User: How does a minibinder grip a site where aromatic side chains lie among charged groups and backbone atoms that want hydrogen bonds? The target is a (2Fe-2S) ferredoxin domain-containing protein from an unclassified Hymenobacter.

Target: MSDRHVFVCTNQKSGVGGDVAKALKKELKAQGVKSVVVEGDEVHTRIQTCNCLDRCKHCKKGPGAALVIYPAGVYFNNAQPKDAARIVHALANGLFLEK

Starting binder: GLAARFAFEDEDEEENGNNDEELARRFARYIAIAEAVLASGGMSRRDARDFLRFAEPYAHILSLNIKHSKNKKLMRRVIRAYRRLKRRLLAILQ

Co-folded model of the target and the binder:
Amino acid sequence: MSDRHVFVCTNQKSGVGGDVAKALKKELKAQGVKSVVVEGDEVHTRIQTCNCLDRCKHCKKGPGAALVIYPAGVYFNNAQPKDAARIVHALANGLFLEK
Amino acid sequence: GLAARFAFEDEDEEENGNNDEELARRFARYIAIAEAVLASGGMSRRDARDFLRFAEPYAHILSLNIKHSKNKKLMRRVIRAYRRLKRRLLAILQ
């Protein structure tokens, strides 16, 4: 079983990071893809929040939040809640497993 | 595998207002599970590899968050525990 970690920075005064994390969790449940089978392996996705991703310049530029998806190490520097469906769709198709 | 155990533990957790301490406690639980499997003699090479791939990014994020933590002592303790476990797992993989 493989794992993906999504860490969402919540250091924005607007609270948008918290909203993004909630939207991602809601979409994983709605699409039924918290766990998916990719190439014969069960892949589980975890959404977690943190106070720092060392991306404050990018967070402060836009209305969204920085997040990173491991194991691939891919950053979304300005994610908004409306992006959750698109991000989860990509996760469901097996993206972000390789660095 | 070992990663499946971690997945089930996280599904029912609720958010709280102290991200850094929750990250540290969660990581400590992952470390404790891996240590128990190691102590039982049940740690395969695949399990060790899977845990390190899972845990190394987690440790990195925890390290970035120490300066924001109200409990830096806990954060540092968990990271040190991970580093000790990592050395043992790398020995399995050599």

Advisor: It must cover nonpolar surface while giving polar groups partners to replace displaced water. All structures and binding effects here are computed, and none has been tested experimentally.

User: What does N19F do to the starting template?

Advisor: Binder Asn19, in helix 2, hydrogen-bonds to target Thr10, Thr49 and Asn51 and rests against Thr49 and Cys50. The mutation is a probable loss in silico. Phenylalanine keeps the packing without the hydrogen bonds, and may be too bulky here. The template stays, changing only upon a predicted gain.

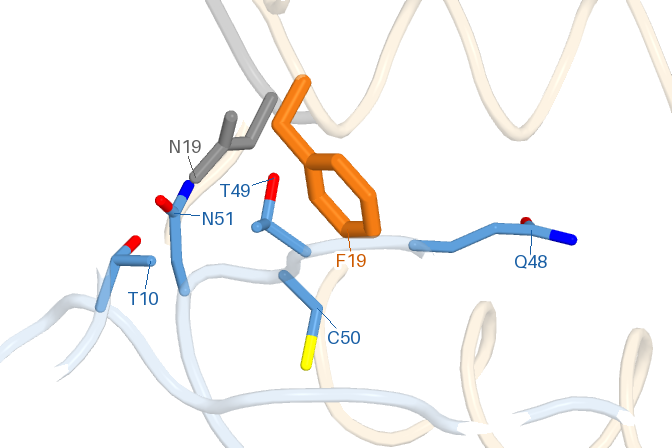
N19F beside target Thr10, Thr49, Cys50 and Asn51, with the old side chain gray, the new one orange and target residues blue. Each close-up shows one of several predicted models, with close polar atoms joined by dashes; the text follows the consensus of the predictions, so the two can differ.

User: And D20S with R26T?

Advisor: In helix 2, Asp20 grazes target Asn51, while Arg26 packs against and hydrogen-bonds to target Gln48. The pair is predicted to improve binding and becomes the template. Ser20 hydrogen-bonds to Asn51, whereas Thr26 hardly reaches Gln48. The serine's bonds may explain the gain, but neither mutation is isolated.

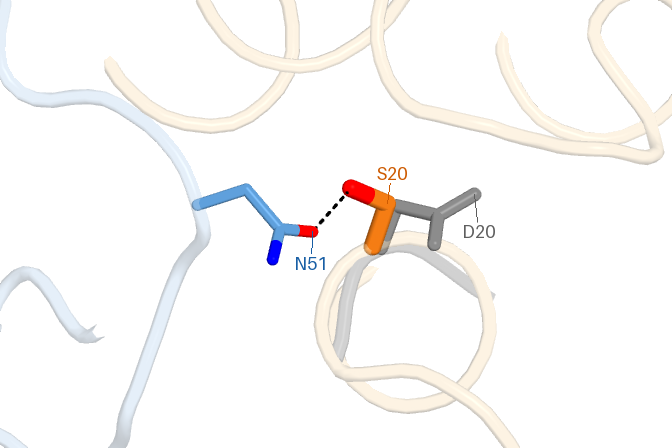
D20S beside target Asn51.

User: What about E13V with L64M?

Advisor: Loop residue Glu13 hydrogen-bonds to target Gln48, and Leu64 in helix 3 lies against target Leu53 and Asp54. This design underperforms in silico. Met64 keeps those partners and Val13 meets target Ala21, Lys25 and Thr49, but the binder's first three residues lose backbone hydrogen bonds to the target. The new packing may not repay the lost polar contacts.

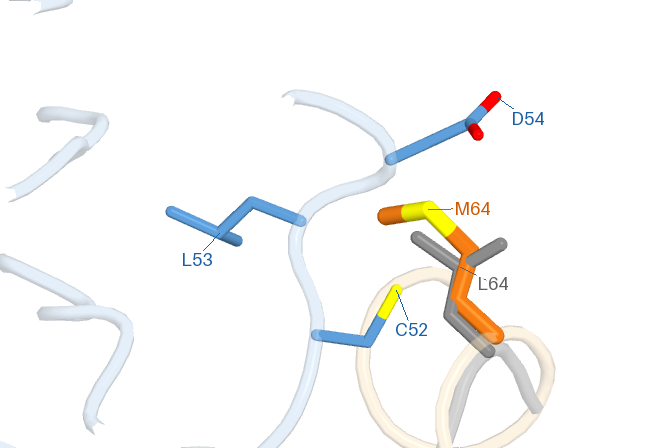
L64M beside target Cys52, Leu53 and Asp54.

User: How does P57A fare?

Advisor: Pro57, in helix 3, sits against target Tyr70. Alanine is computed to be unfavorable. It still touches Tyr70, yet the same amino-terminal hydrogen bonds disappear. Proline's ring may help set how the binder sits.

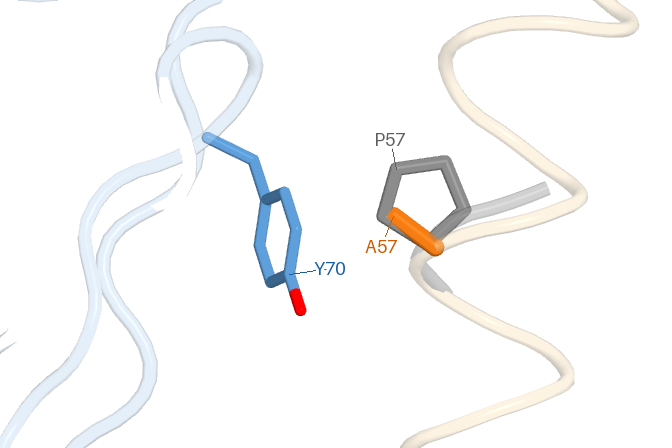
P57A beside target Tyr70.

User: And D12P?

Advisor: Binder Asp12 is a loop residue without a stable partner. Proline brings a predicted gain and joins the template. Its backbone hydrogen-bonds to target Lys25, while neighboring Glu11 gains a salt bridge to target Lys34, packing against Arg46 and a hydrogen bond to Ile47's backbone. Proline restricts backbone rotation, so it plausibly holds the loop in a useful shape.

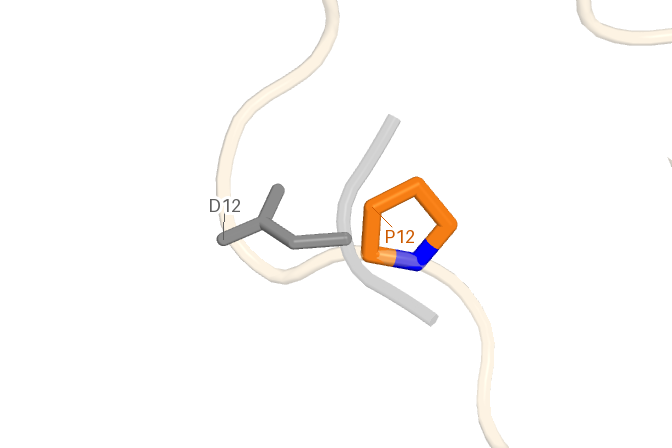
D12P, with no target residue close enough to draw.

User: What about E11K with D50S?

Advisor: Glu11 has those new contacts and also touches target Gln48; Asp50, in helix 3, packs against target Met1 and hydrogen-bonds to its backbone. The calculation strongly disfavors the pair. Ser50 keeps only the hydrogen bond, and Lys11 disengages. Repulsion from target Lys34 and Arg46 is a likely contributor, though the two mutations cannot be separated.

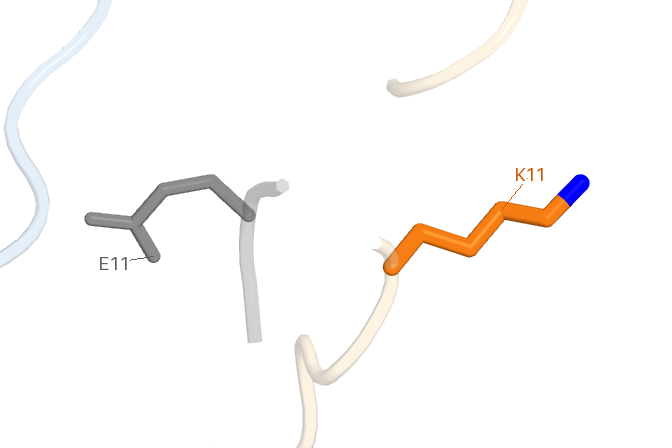
E11K, with the old binder laid onto the new pose and no target residue close enough to draw.

User: And N19P with T26R?

Advisor: Binder Asn19 now hydrogen-bonds to target Thr10 and Thr49, and binder Thr26 skims Gln48. This design outperforms the template in silico and replaces it. Pro19 nestles against target Thr49, Cys50 and Asn51, and the restored Arg26 hydrogen-bonds to target Gln48 again. Either could contribute, and the asparagine's hydrogen bonds appear dispensable.

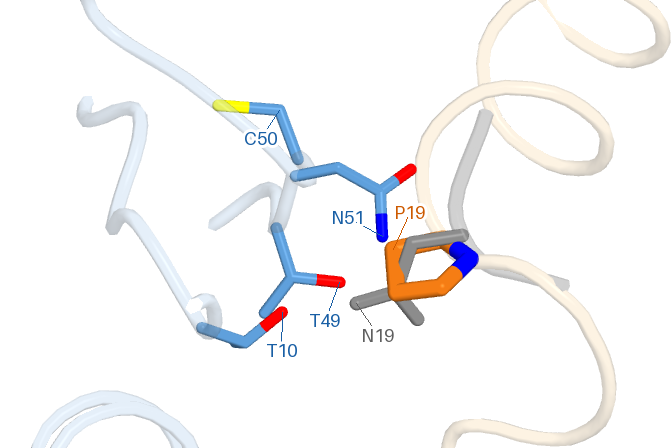
N19P beside target Thr10, Thr49, Cys50 and Asn51.

User: What does S69T do?

Advisor: Ser69, in a binder loop, has no lasting target contact. Predicted binding is essentially unchanged. Threonine only brushes target Asn51, probably too lightly to matter.

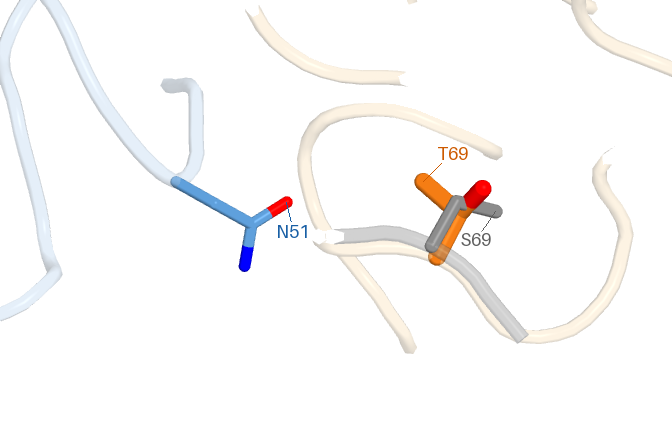
S69T beside target Asn51.

User: How about A28G with P57A?

Advisor: Ala28 in helix 2 has no regular partner, while Pro57 now touches target His5 as well as Tyr70. The result is a large predicted loss. Gly28 remains unengaged, Ala57 misses His5, and binder Phe8 loses its backbone hydrogen bond to target Arg46. Reduced packing may be responsible, and glycine could also loosen the helix.

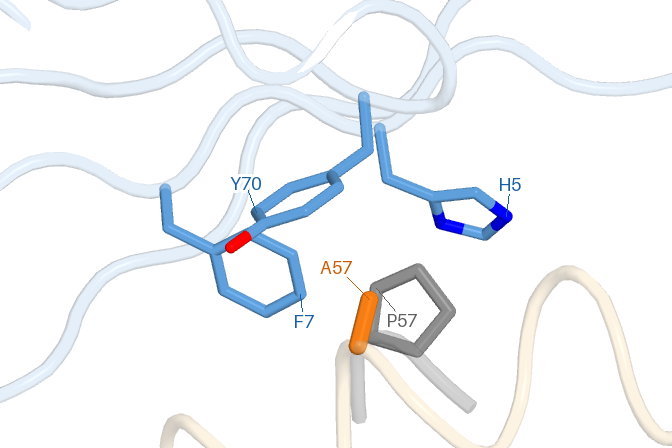
P57A beside target His5, Phe7 and Tyr70.

User: And R5E with L64I?

Advisor: Arg5 in helix 1 makes no persistent contact; Leu64 meets target Leu53 and Asp54. The pair is computed to be roughly neutral. Glu5 stays free, Ile64 shifts to target Cys52 and Leu53, and binder Lys67 forms a salt bridge with Asp54. Binder Phe8 loses its bond to Arg46, so the changes may cancel.

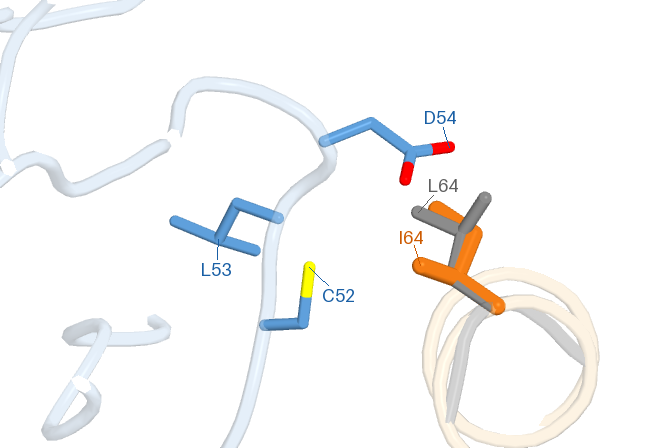
L64I beside target Cys52, Leu53 and Asp54.

User: What about P57A alone on this template?

Advisor: Binder Pro57 spans target His5 and Tyr70. Replacing it is predicted to impair binding greatly. Alanine retains only Tyr70, and binder Phe8 and Asp10 lose their bonds to target Arg46. A large loss thus needs no glycine at binder position 28, and the distant changes again suggest that proline helps position the binder.

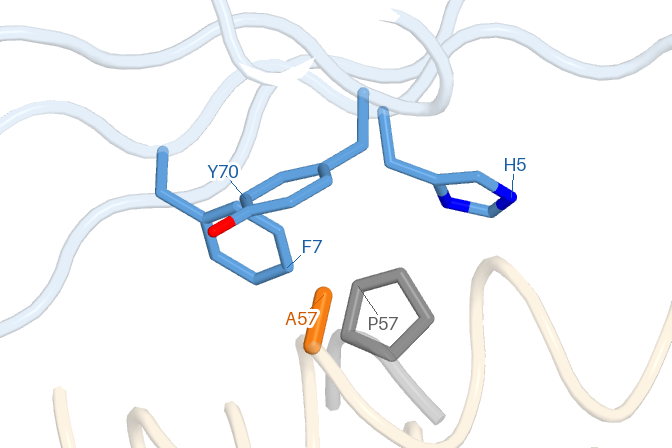
P57A beside target His5, Phe7 and Tyr70.

User: And A7L?

Advisor: Binder Ala7 lies in a loop, with no stable partner in this template. The calculation shows little difference. Binder Phe54 picks up target Arg46, but the leucine finds no partner, so its extra nonpolar surface presumably goes unused.

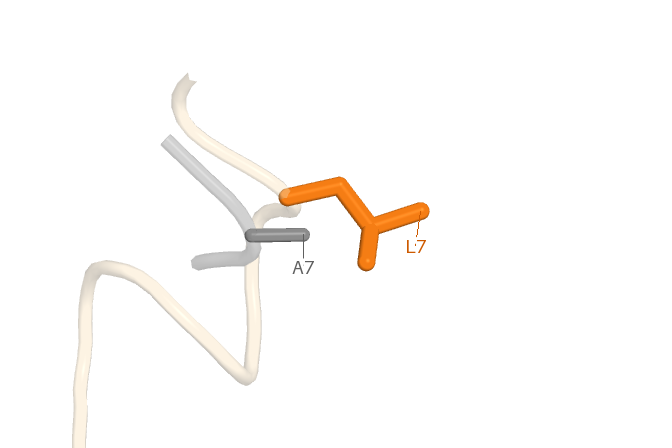
A7L, with no target residue close enough to draw.

User: What about A7L with A32G?

Advisor: Neither Ala7 nor Ala32, in helix 2, consistently touches the target. This design performs about like the template in silico. Both new residues stay unengaged. Binder Pro57 gains contact with target Phe7, and binder Tyr58 a hydrogen bond to His5, apparently to little net effect.

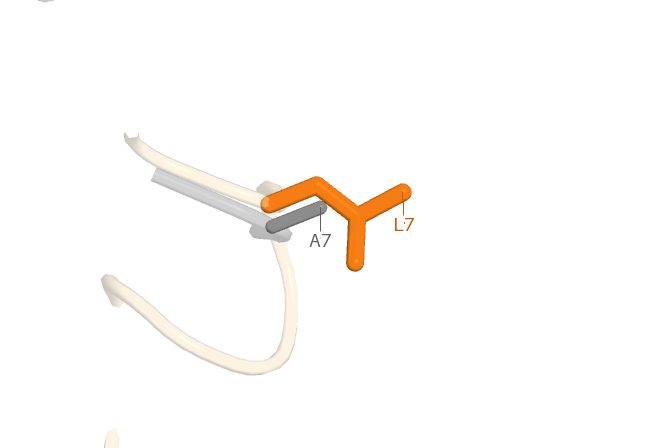
A7L, with no target residue within drawing range.

User: How does G42R with P57A fare?

Advisor: Binder Gly42 is a loop residue without a partner, and Pro57 rests on target His5 and Tyr70. The combination is computed to be highly unfavorable. Arg42 adds no contact, Ala57 loses His5, and binder Glu11 loses its salt bridge to Lys34. The earlier single mutation suggests P57A is enough to account for this.

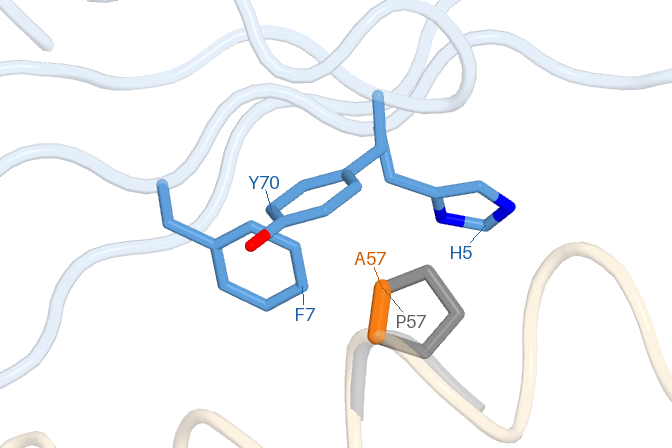
P57A beside target His5, Phe7 and Tyr70.

User: And P19Y?

Advisor: Binder Pro19 contacts target Thr49, Cys50 and Asn51. Tyrosine gives a large predicted loss. It keeps all three and adds Thr10, while binder Asp10 loses packing against target His44, so the local contacts do not explain the outcome. As with phenylalanine, aromatic bulk may fit poorly, and proline's rigidity may be missed.

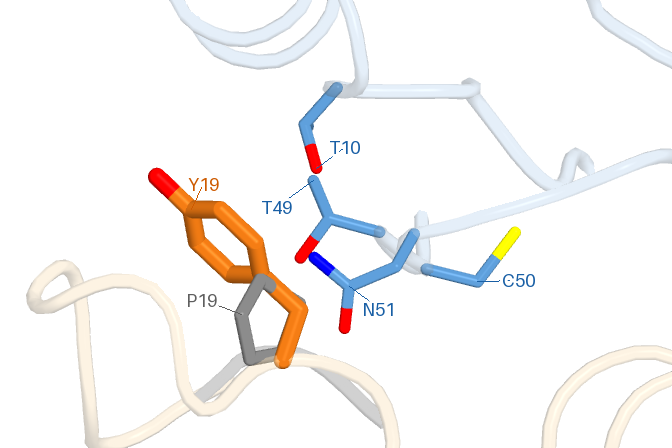
P19Y beside target Thr10, Thr49, Cys50 and Asn51.

User: What about F8A with R53L?

Advisor: The backbone of loop residue Phe8 hydrogen-bonds to target Arg46, and Arg53 in helix 3 grazes target Ser2. The pair underperforms markedly in silico. Neither replacement holds a contact, and binder Asp10 and Glu11 lose their bonds to target His44 and Lys34, respectively. The loop may shift, though which mutation is responsible is unclear.

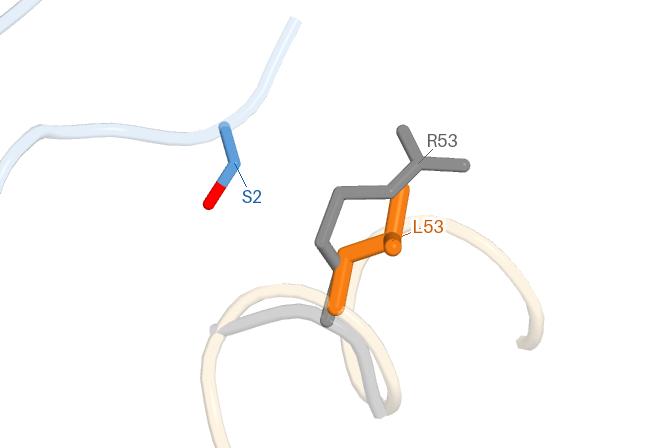
R53L beside target Ser2.

User: What does E11Y do?

Advisor: Binder Glu11 pairs with target Lys34, lies against Arg46 and Ile47, and hydrogen-bonds to Ile47's backbone. Tyrosine is disfavored by the calculation. It makes no steady contact, although binder Asp10 takes over the bridge to Lys34. Together with the lysine variant, this suggests a preference for a carboxylate here.

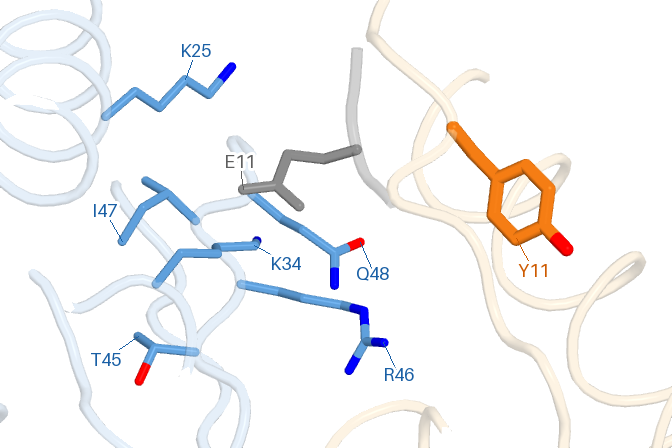
E11Y beside target Lys25, Lys34, Arg46 and Ile47.

User: And D10T?

Advisor: Loop residue Asp10 packs against and hydrogen-bonds to target His44 and forms a salt bridge with Arg46. Threonine is predicted to impair binding severely. It holds neither partner, probably because a neutral, branched side chain cannot replace a carboxylate between them.

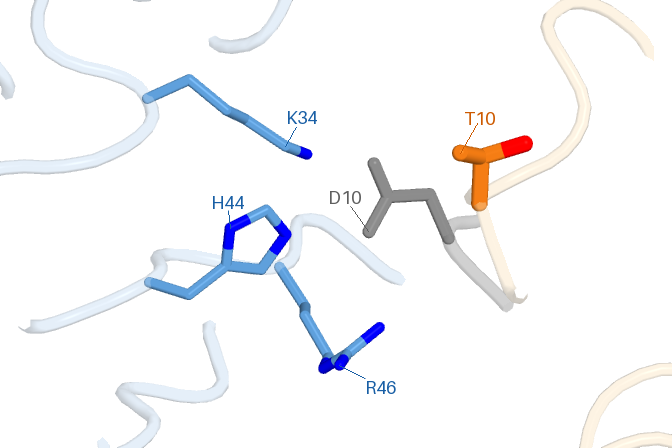
D10T beside target Lys34, His44 and Arg46.

User: Which design is best overall?

Advisor: The template formed by N19P with T26R, which is predicted to bind far better than the start, with a confidently modeled interface. It carries D12P, N19P and D20S, with position 26 back to arginine.

Final binder: GLAARFAFEDEPEEENGNPSEELARRFARYIAIAEAVLASGGMSRRDARDFLRFAEPYAHILSLNIKHSKNKKLMRRVIRAYRRLKRRLLAILQ

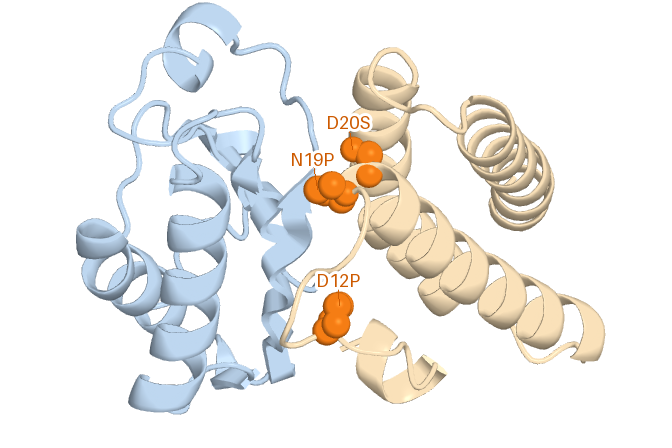
The final complex, with the target pale blue, the binder pale orange and the side chains changed by D12P, N19P and D20S as orange spheres.

User: What does this target want from a binder?

Advisor: The predictions favor an acidic, probably preorganized loop against the target's basic residues: binder Asp10 for His44 and Arg46, binder Glu11 for Lys34, and binder Pro12 and Glu15 for Lys25. In helix 2, they favor compact Pro19 against target Thr49 to Asn51, with Ser20 and Arg26 hydrogen-bonding to target Asn51 and Gln48, although these gains come from paired mutations.

Binder Leu23, Phe54, Pro57, Tyr58 and Ile61 supply nonpolar and aromatic cover for the patch around target His5, Phe7 and Tyr70; of these, only Pro57 is probed by mutation. The predictions argue against shrinking it to alanine, removing the binder's carboxylates at 10 or 11, or placing an aromatic ring at its position 19.